Scientist: The target is a Corynebacterium antitoxin, a ribbon-helix-helix domain protein: MFGLFKKKEPASHIAADKTTTPMSPAMTLMMAQEIPMLDSKDRVRVYEILDNYDGPEITSQEELPQEIRDLMDL

The starting binder is this nanobody: EVQLVESGGGLVQPGGSLTLSCAASGFTSDIYFMAWYRQAPGKKRELVAGVIFEHITTYMDSVKGRFTISRDNAKNSVYLQMNSLRAEDTAVYYCAASSFESPPRYYWGQGTLVTVSS

Predicted structure:
């Protein structure tokens, strides 16, 4: 699919999106456990923050952006 | 009924490449987490690569730069492109997925064997 509103995507798979890797494997698994417990508005906000994260790799709860910690009661 | 079906495993020489595929079906909620784990004989199952939401990914250190996880959200499918394969990558590779259930439940495929050997 070629869409004018999508990022350029010469991906190795059809419809593959750009990725970002903000967290260590351990942090990603912890977040995967917690995200389903949020309501949909908070899930969207957590996704937005992580998708736009450009800092150093997050390897512990203390390193999470403060807004995420507040949303997830961490 | 939820099903995860892996394909793409096989025998490959060191330095070679393989692409693993996993198709998910039967989920009634959006899948938010998909991942590849592996288990070598005598070892614990370990996370190789994962994706949450659409494009938030993670990789174990030993595969960074060699493996790429990707997801096709429209097909509920996840892929693992494995390049520069090494003997230590030999393992049964498992697809895992979770939807927006509460509490979360993880679903597993049956596994596909990857053997890296001369």
């Amino acid at each position: 699919m070629f869409g004018l509103f999508k990022k350029k995507e010469p991906a190795s798979h059809i419809a593959a999106d750009k990725t970002t890797t903000p967290m260590s494997p351990a942090m990603t698994l912890m977040m995967a456990q917690e995200i389903p417990m949020l309501d949909s508005k908070d899930r969207v906000r957590v996704y937005e923050i992580l998708d736009n994260y450009d800092g150093p790799e997050i390897t512990s709860q203390e390193e999470l952006p403060q807004e995420i910690r507040d949303l997830m009661d961490l | 009924e939820v099903q995860l079906v892996e394909s793409g495993g096989g025998l490959v020489q060191p330095g070679g490449s393989l692409t693993l595929s996993c198709a998910a079906s039967g989920f009634t909620s959006d899948i938010y987490f998909m991942a590849w784990y592996r288990q070598a004989p005598g070892k614990k199952r370990e996370l190789v690569a994962g994706v949450i939401f659409e494009h938030i990914t993670t990789y174990m250190d030993s595969v960074k730069g060699r493996f790429t996880i990707s997801r096709d959200n429209a097909k509920n499918s996840v892929y693992l492109q494995m390049n520069s394969l090494r003997a230590e990558d030999t393992a049964v590779y498992y697809c895992a997925a979770s939807s927006f259930e509460s509490p979360p439940r993880y679903y597993w495929g049956q596994g596909t064997l990857v053997t890296v050997s001369s």

Where do they meet?

Colleague: Numbering each chain sequentially, the binder's CDR2 runs along the target's loop at K18 to M23 and reaches its helical residues Y47, L50 and D51. CDR1 and CDR3 cover the target's helical surface from L29 to P36, with CDR3 extending to R43. All structures and binding effects here are computed, not measured.

Scientist: Taking this nanobody as the baseline, what does F33G in CDR1 do?

Colleague: The modelled interaction gets much weaker. F33 rests against target L29 and A32, and the mutant has no reliable placement. Removing the ring probably leaves that hydrophobic patch uncovered.

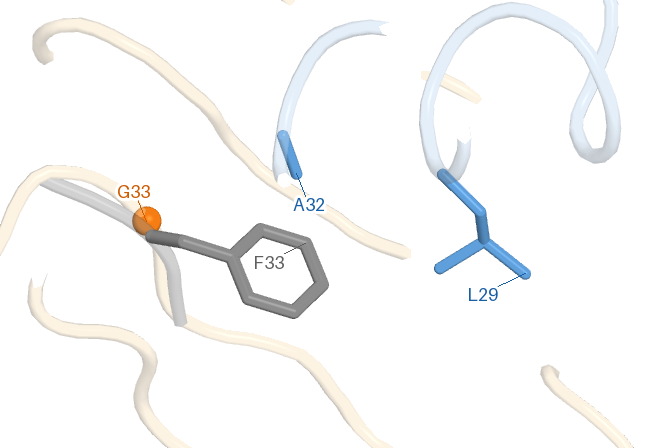
F33G overlaid on the baseline pose, with the old side chain gray, the new residue orange and target L29 and A32 blue. These views use one predicted model apiece and draw its polar contacts as dashes; the discussion ignores those that don't recur across predictions.

Scientist: And I56G/F100M, in CDR2 and CDR3?

Colleague: That pair is predicted to be very damaging. I56 sits among target P22, Y47, L50 and D51, while F100 meets P36 and R43. No dependable pose emerges. Glycine may leave a cavity, but the two effects cannot be separated.

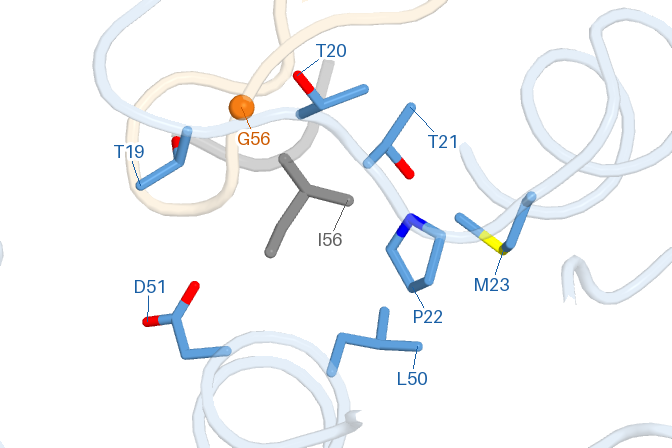
I56G near target P22, L50 and D51.

Scientist: What about T57L in CDR2?

Colleague: It is predicted to be very harmful. Leucine keeps the contact with target T19 and the backbone pairing with T20, but loses threonine's hydrogen bonds to T21 and the T20 backbone. The hydroxyl seems important for holding this loop.

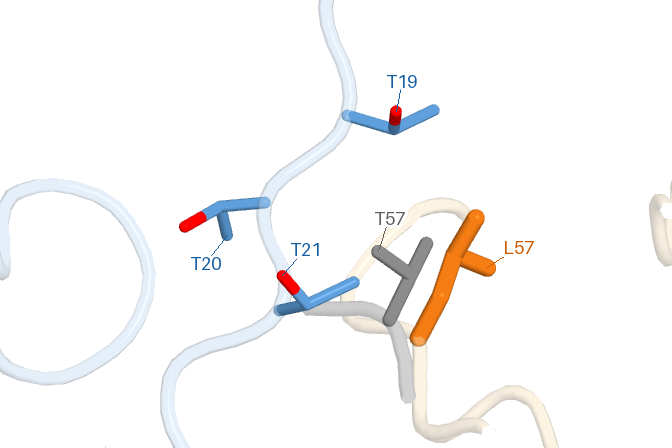
T57L beside target T19, T20 and T21.

Scientist: How does the neighbouring T58I fare?

Colleague: The modelled interaction weakens sharply. T58 hydrogen-bonds to the target's M23 backbone and touches P25 and T28. The mutant's position is uncertain, plausibly because isoleucine adds bulk and cannot make that bond.

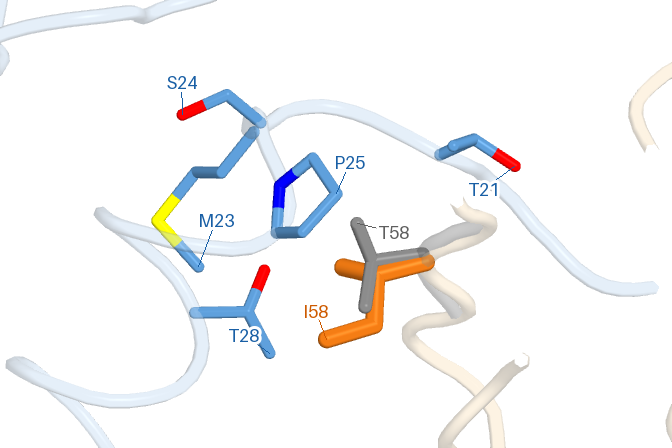
T58I overlaid on the baseline pose near target M23, P25 and T28.

Scientist: What happens with I52F, also in CDR2?

Colleague: It is predicted to be highly damaging. Isoleucine only grazes the target, whereas phenylalanine presses against its M23, M31, A32, I35 and L50. The pose shifts, and binder H55 loses contact with target K18, suggesting the ring is too large.

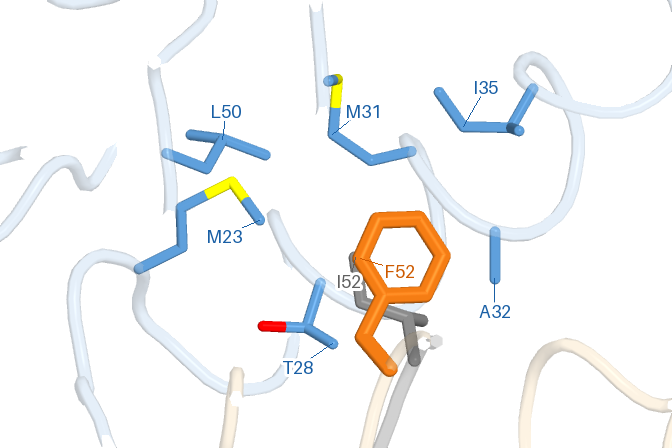
I52F among target M23, M31, A32, I35 and L50.

Scientist: And T58S with F100I/S102R in CDR3?

Colleague: The modelled interaction gets far weaker. Serine bonds to target T28 instead of M23 and leaves P25, while I100 leaves P36. R102 bonds to the backbone of target P36 and L38 but brings positive charge near R43. Any of these could contribute.

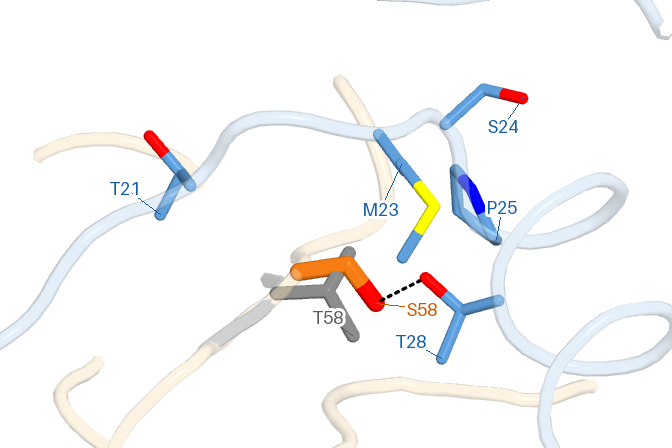
T58S near target M23, P25 and T28.

Scientist: What does F100R do alone?

Colleague: It is predicted to be tolerated, with no clear gain, so the baseline stays. Arginine still touches target P36 and R43, perhaps using its long hydrocarbon stem, despite sharing R43's charge. Elsewhere, binder I52 gains target A32, while binder H55 loses its K18 contact and its bonds to Y47 and D51.

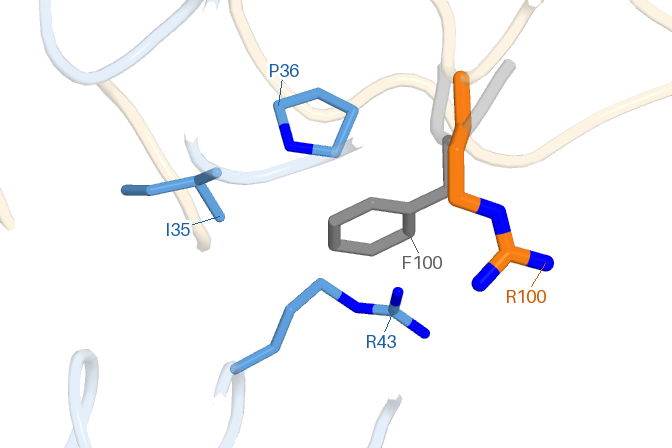
F100R beside target I35, P36 and R43.

Scientist: How about F33D/I56T/E101Y, across all three CDRs?

Colleague: This mutant is predicted to be severely harmful, and cannot be placed with confidence. E101 only brushes target P36, but F33 and I56 occupy largely hydrophobic sites. Making them polar is a plausible cause, though not an isolated one.

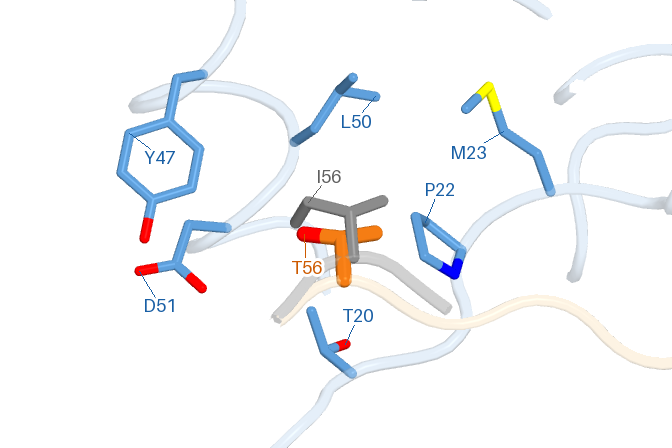
I56T overlaid on the baseline pose near target P22, Y47 and L50.

Scientist: What about H55N in CDR2?

Colleague: The modelled interaction gets stronger, and this becomes the baseline. Asparagine keeps histidine's hydrogen bonds to target Y47 and D51 and the backbone pairing with T20, and adds a bond to the K18 backbone. Binder I52 also gains target A32. The compact amide seems well suited to bridging loop and helix.

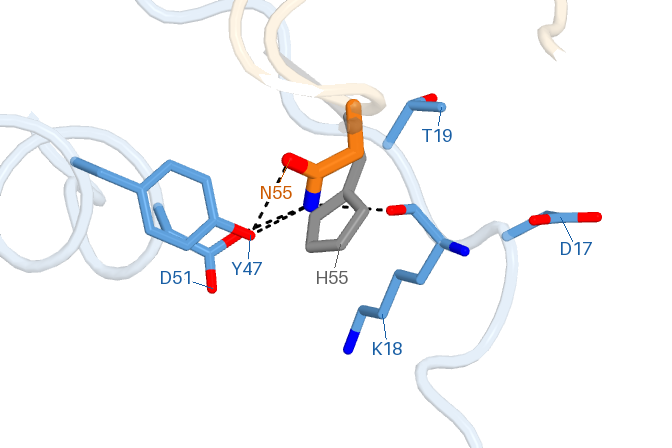
H55N among target K18, T19, Y47 and D51.

Scientist: On that baseline, what does I56L do?

Colleague: It is predicted to be very damaging. Leucine keeps target Y47, L50 and D51 but trades P22 for T19 and T21. Binder N55 loses its K18 bond, and binder I52 and F100 lose A32 and P36, respectively. Side-chain branching apparently matters here, beyond hydrophobicity.

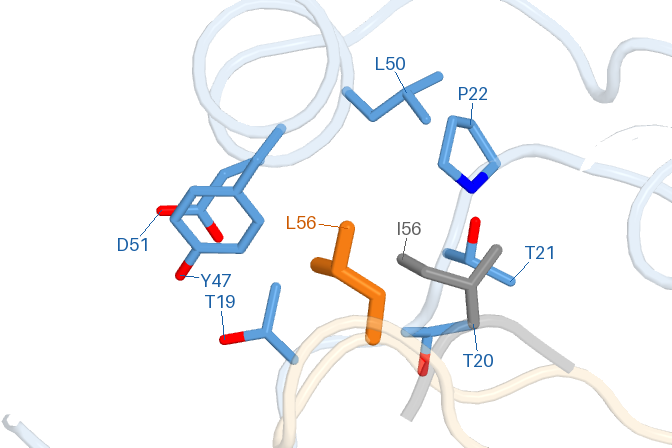
I56L near target T19, T21, P22 and Y47.

Scientist: And T58L?

Colleague: The modelled interaction becomes much weaker, with no trustworthy pose. Like isoleucine, leucine lacks the hydroxyl that bonds to target M23, and it may crowd P25 and T28.

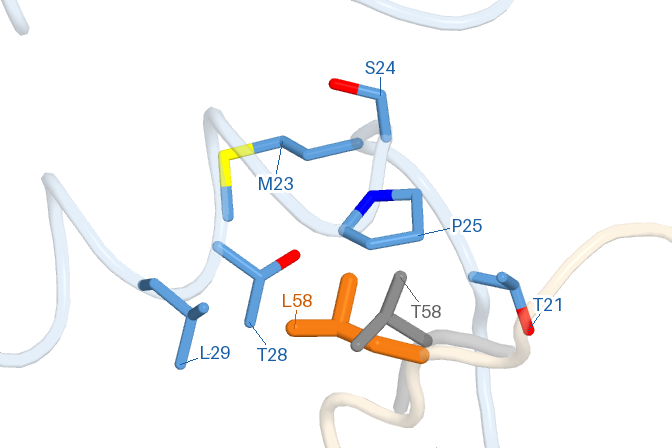
T58L overlaid on the baseline pose near target M23, P25 and T28.

Scientist: What comes of E54K/P103G, in CDR2 and CDR3?

Colleague: The pair is predicted to be helpful, and both join the baseline. Neither old residue touches the target consistently. Now K54 leans on target Y47, and G103 skims P36. Lysine's long chain or a more flexible CDR3 could be responsible.

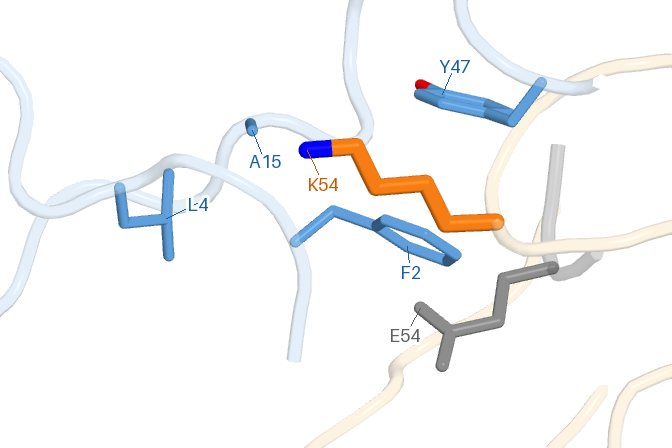
E54K with target F2, L4, A15 and Y47.

Scientist: And S98A/S99D/F100V in CDR3?

Colleague: Together they are predicted to be advantageous, so all three carry forward. Positions 98 and 99 make no lasting target contact before or after. Valine keeps target R43 but gives up P36, which binder P104 picks up. These contacts do not clearly explain the gain.

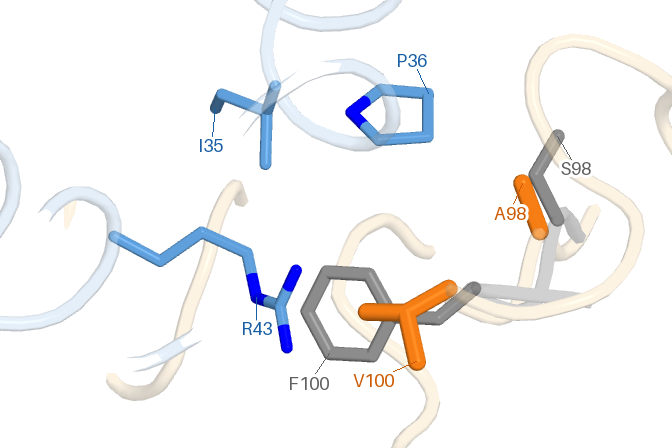
F100V and S98A with target I35, P36 and R43.

Scientist: What about F33L/Y59W/Y106L, one in each CDR?

Colleague: The modelled interaction gets far weaker, and the binding geometry is unresolved. In the baseline, Y59 lightly touches target T21 and P25, and Y106 grazes L29 and Q33. Losing F33's ring over target L29 and A32 is a reasonable suspect, but the other mutations may matter too.

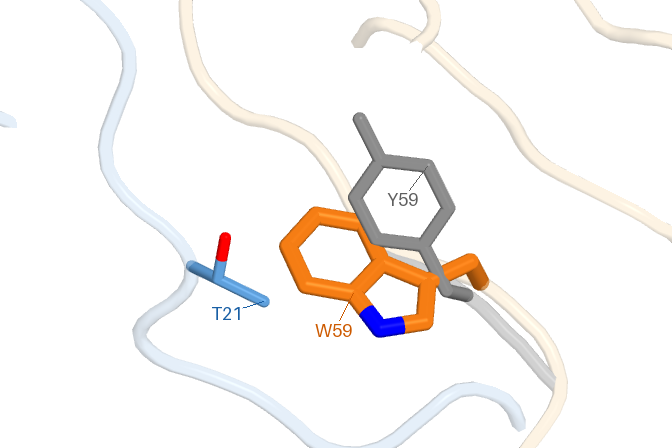
Y59W overlaid on the baseline pose beside target T21.

Scientist: How does N55H/T58S compare?

Colleague: It is predicted to be harmful. Histidine gives up the bond to the target's K18 backbone. Serine again swaps the M23 bond for one to T28 and loses P25, while binder I56 loses target D51. Threonine's methyl may help orient its hydroxyl, though serine is not seen alone.

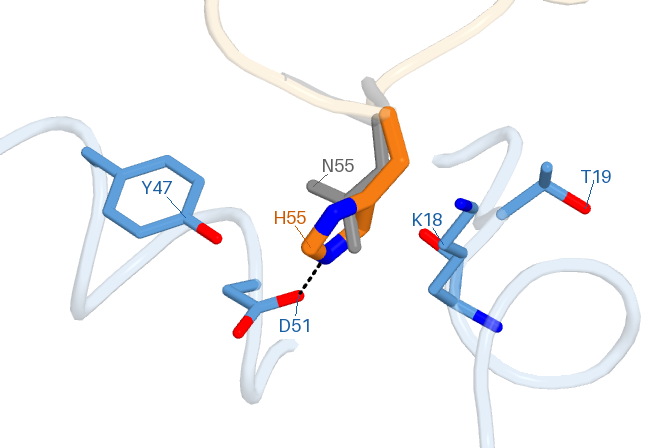
N55H among target K18, T19, Y47 and D51.

Scientist: And D30F/N55E/G103S, again spanning the CDRs?

Colleague: That combination is predicted to be highly damaging, leaving no credible placement. D30 has no stable target contact and G103 very little. Glutamate would put negative charge beside target D51, where N55 makes a hydrogen bond, so repulsion is one possible cause.

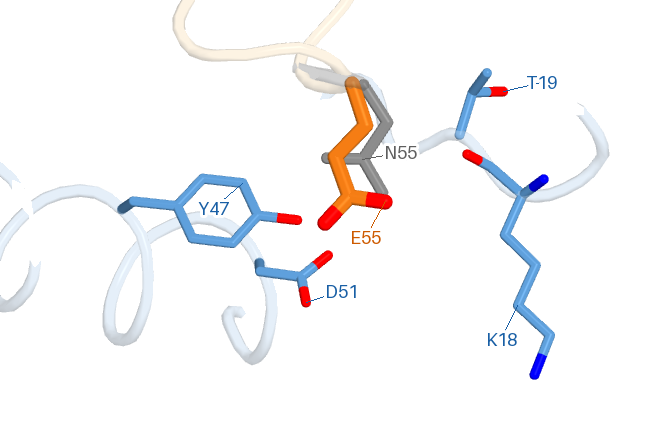
N55E overlaid on the baseline pose near target K18, Y47 and D51.

Scientist: What does F53Y/K54L/Y59D do in CDR2?

Colleague: The modelled interaction weakens greatly, and the binder shifts. Y53 keeps target Y47 but loses I35, L54 loses a faint Y47 contact, and D59 only brushes P25. Binder I52 leaves target M31 and A32, while binder N55 gains A16 but loses its Y47 bond. The added hydroxyl at 53 may suit this hydrophobic spot poorly, but no single cause is isolated.

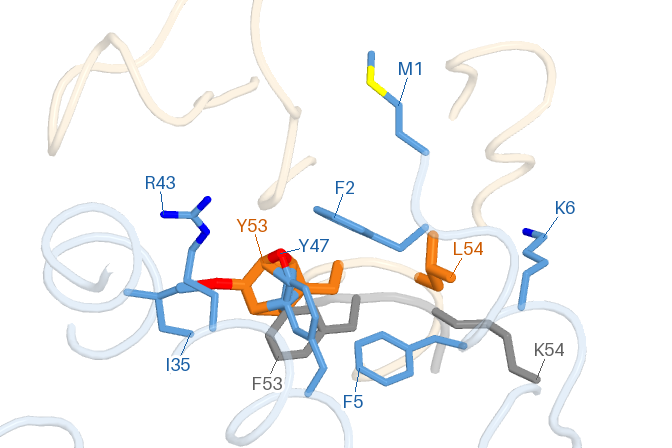
F53Y and K54L with target residues including I35, R43 and Y47.

Scientist: Which design is best overall?

Colleague: The one carrying E54K/H55N/S98A/S99D/F100V/P103G: EVQLVESGGGLVQPGGSLTLSCAASGFTSDIYFMAWYRQAPGKKRELVAGVIFKNITTYMDSVKGRFTISRDNAKNSVYLQMNSLRAEDTAVYYCAAADVESGPRYYWGQGTLVTVSS

Its modelled interaction is much stronger than the starting nanobody's, and its interface is confidently predicted.

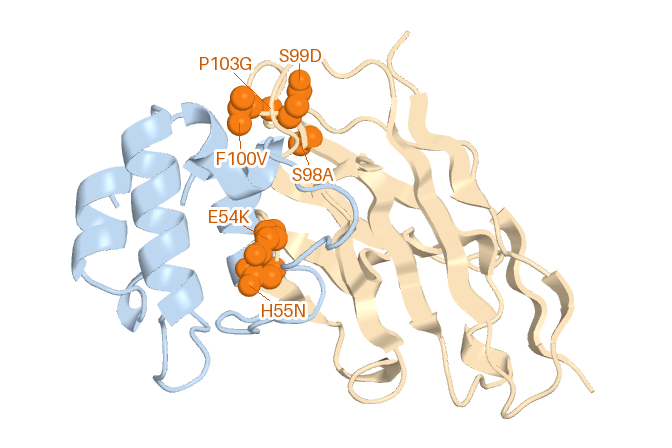
The final complex, with the target pale blue, the binder pale orange and the mutated side chains as orange spheres.

Scientist: So what does this target want from a binder?

Colleague: The predictions favor compact polar side chains in CDR2 that bond to the target's loop backbone: asparagine at 55, which also reaches target Y47 and D51, and threonines at 57 and 58. Around them, they favor closely fitted hydrophobic residues, with isoleucines at 52 and 56, phenylalanine at 33 and probably also at 53. Binder Y32, L47 and P104 add contacts, and K64 forms a salt bridge with target E57, but these positions are untested.

Position 100 appears more permissive, and grouped mutations at the interface's edge can help. The predictions argue against stripping the ring from 33, enlarging 52, reshaping 56, replacing either threonine with a bulkier hydrophobic residue and, more tentatively, placing negative charge beside target D51.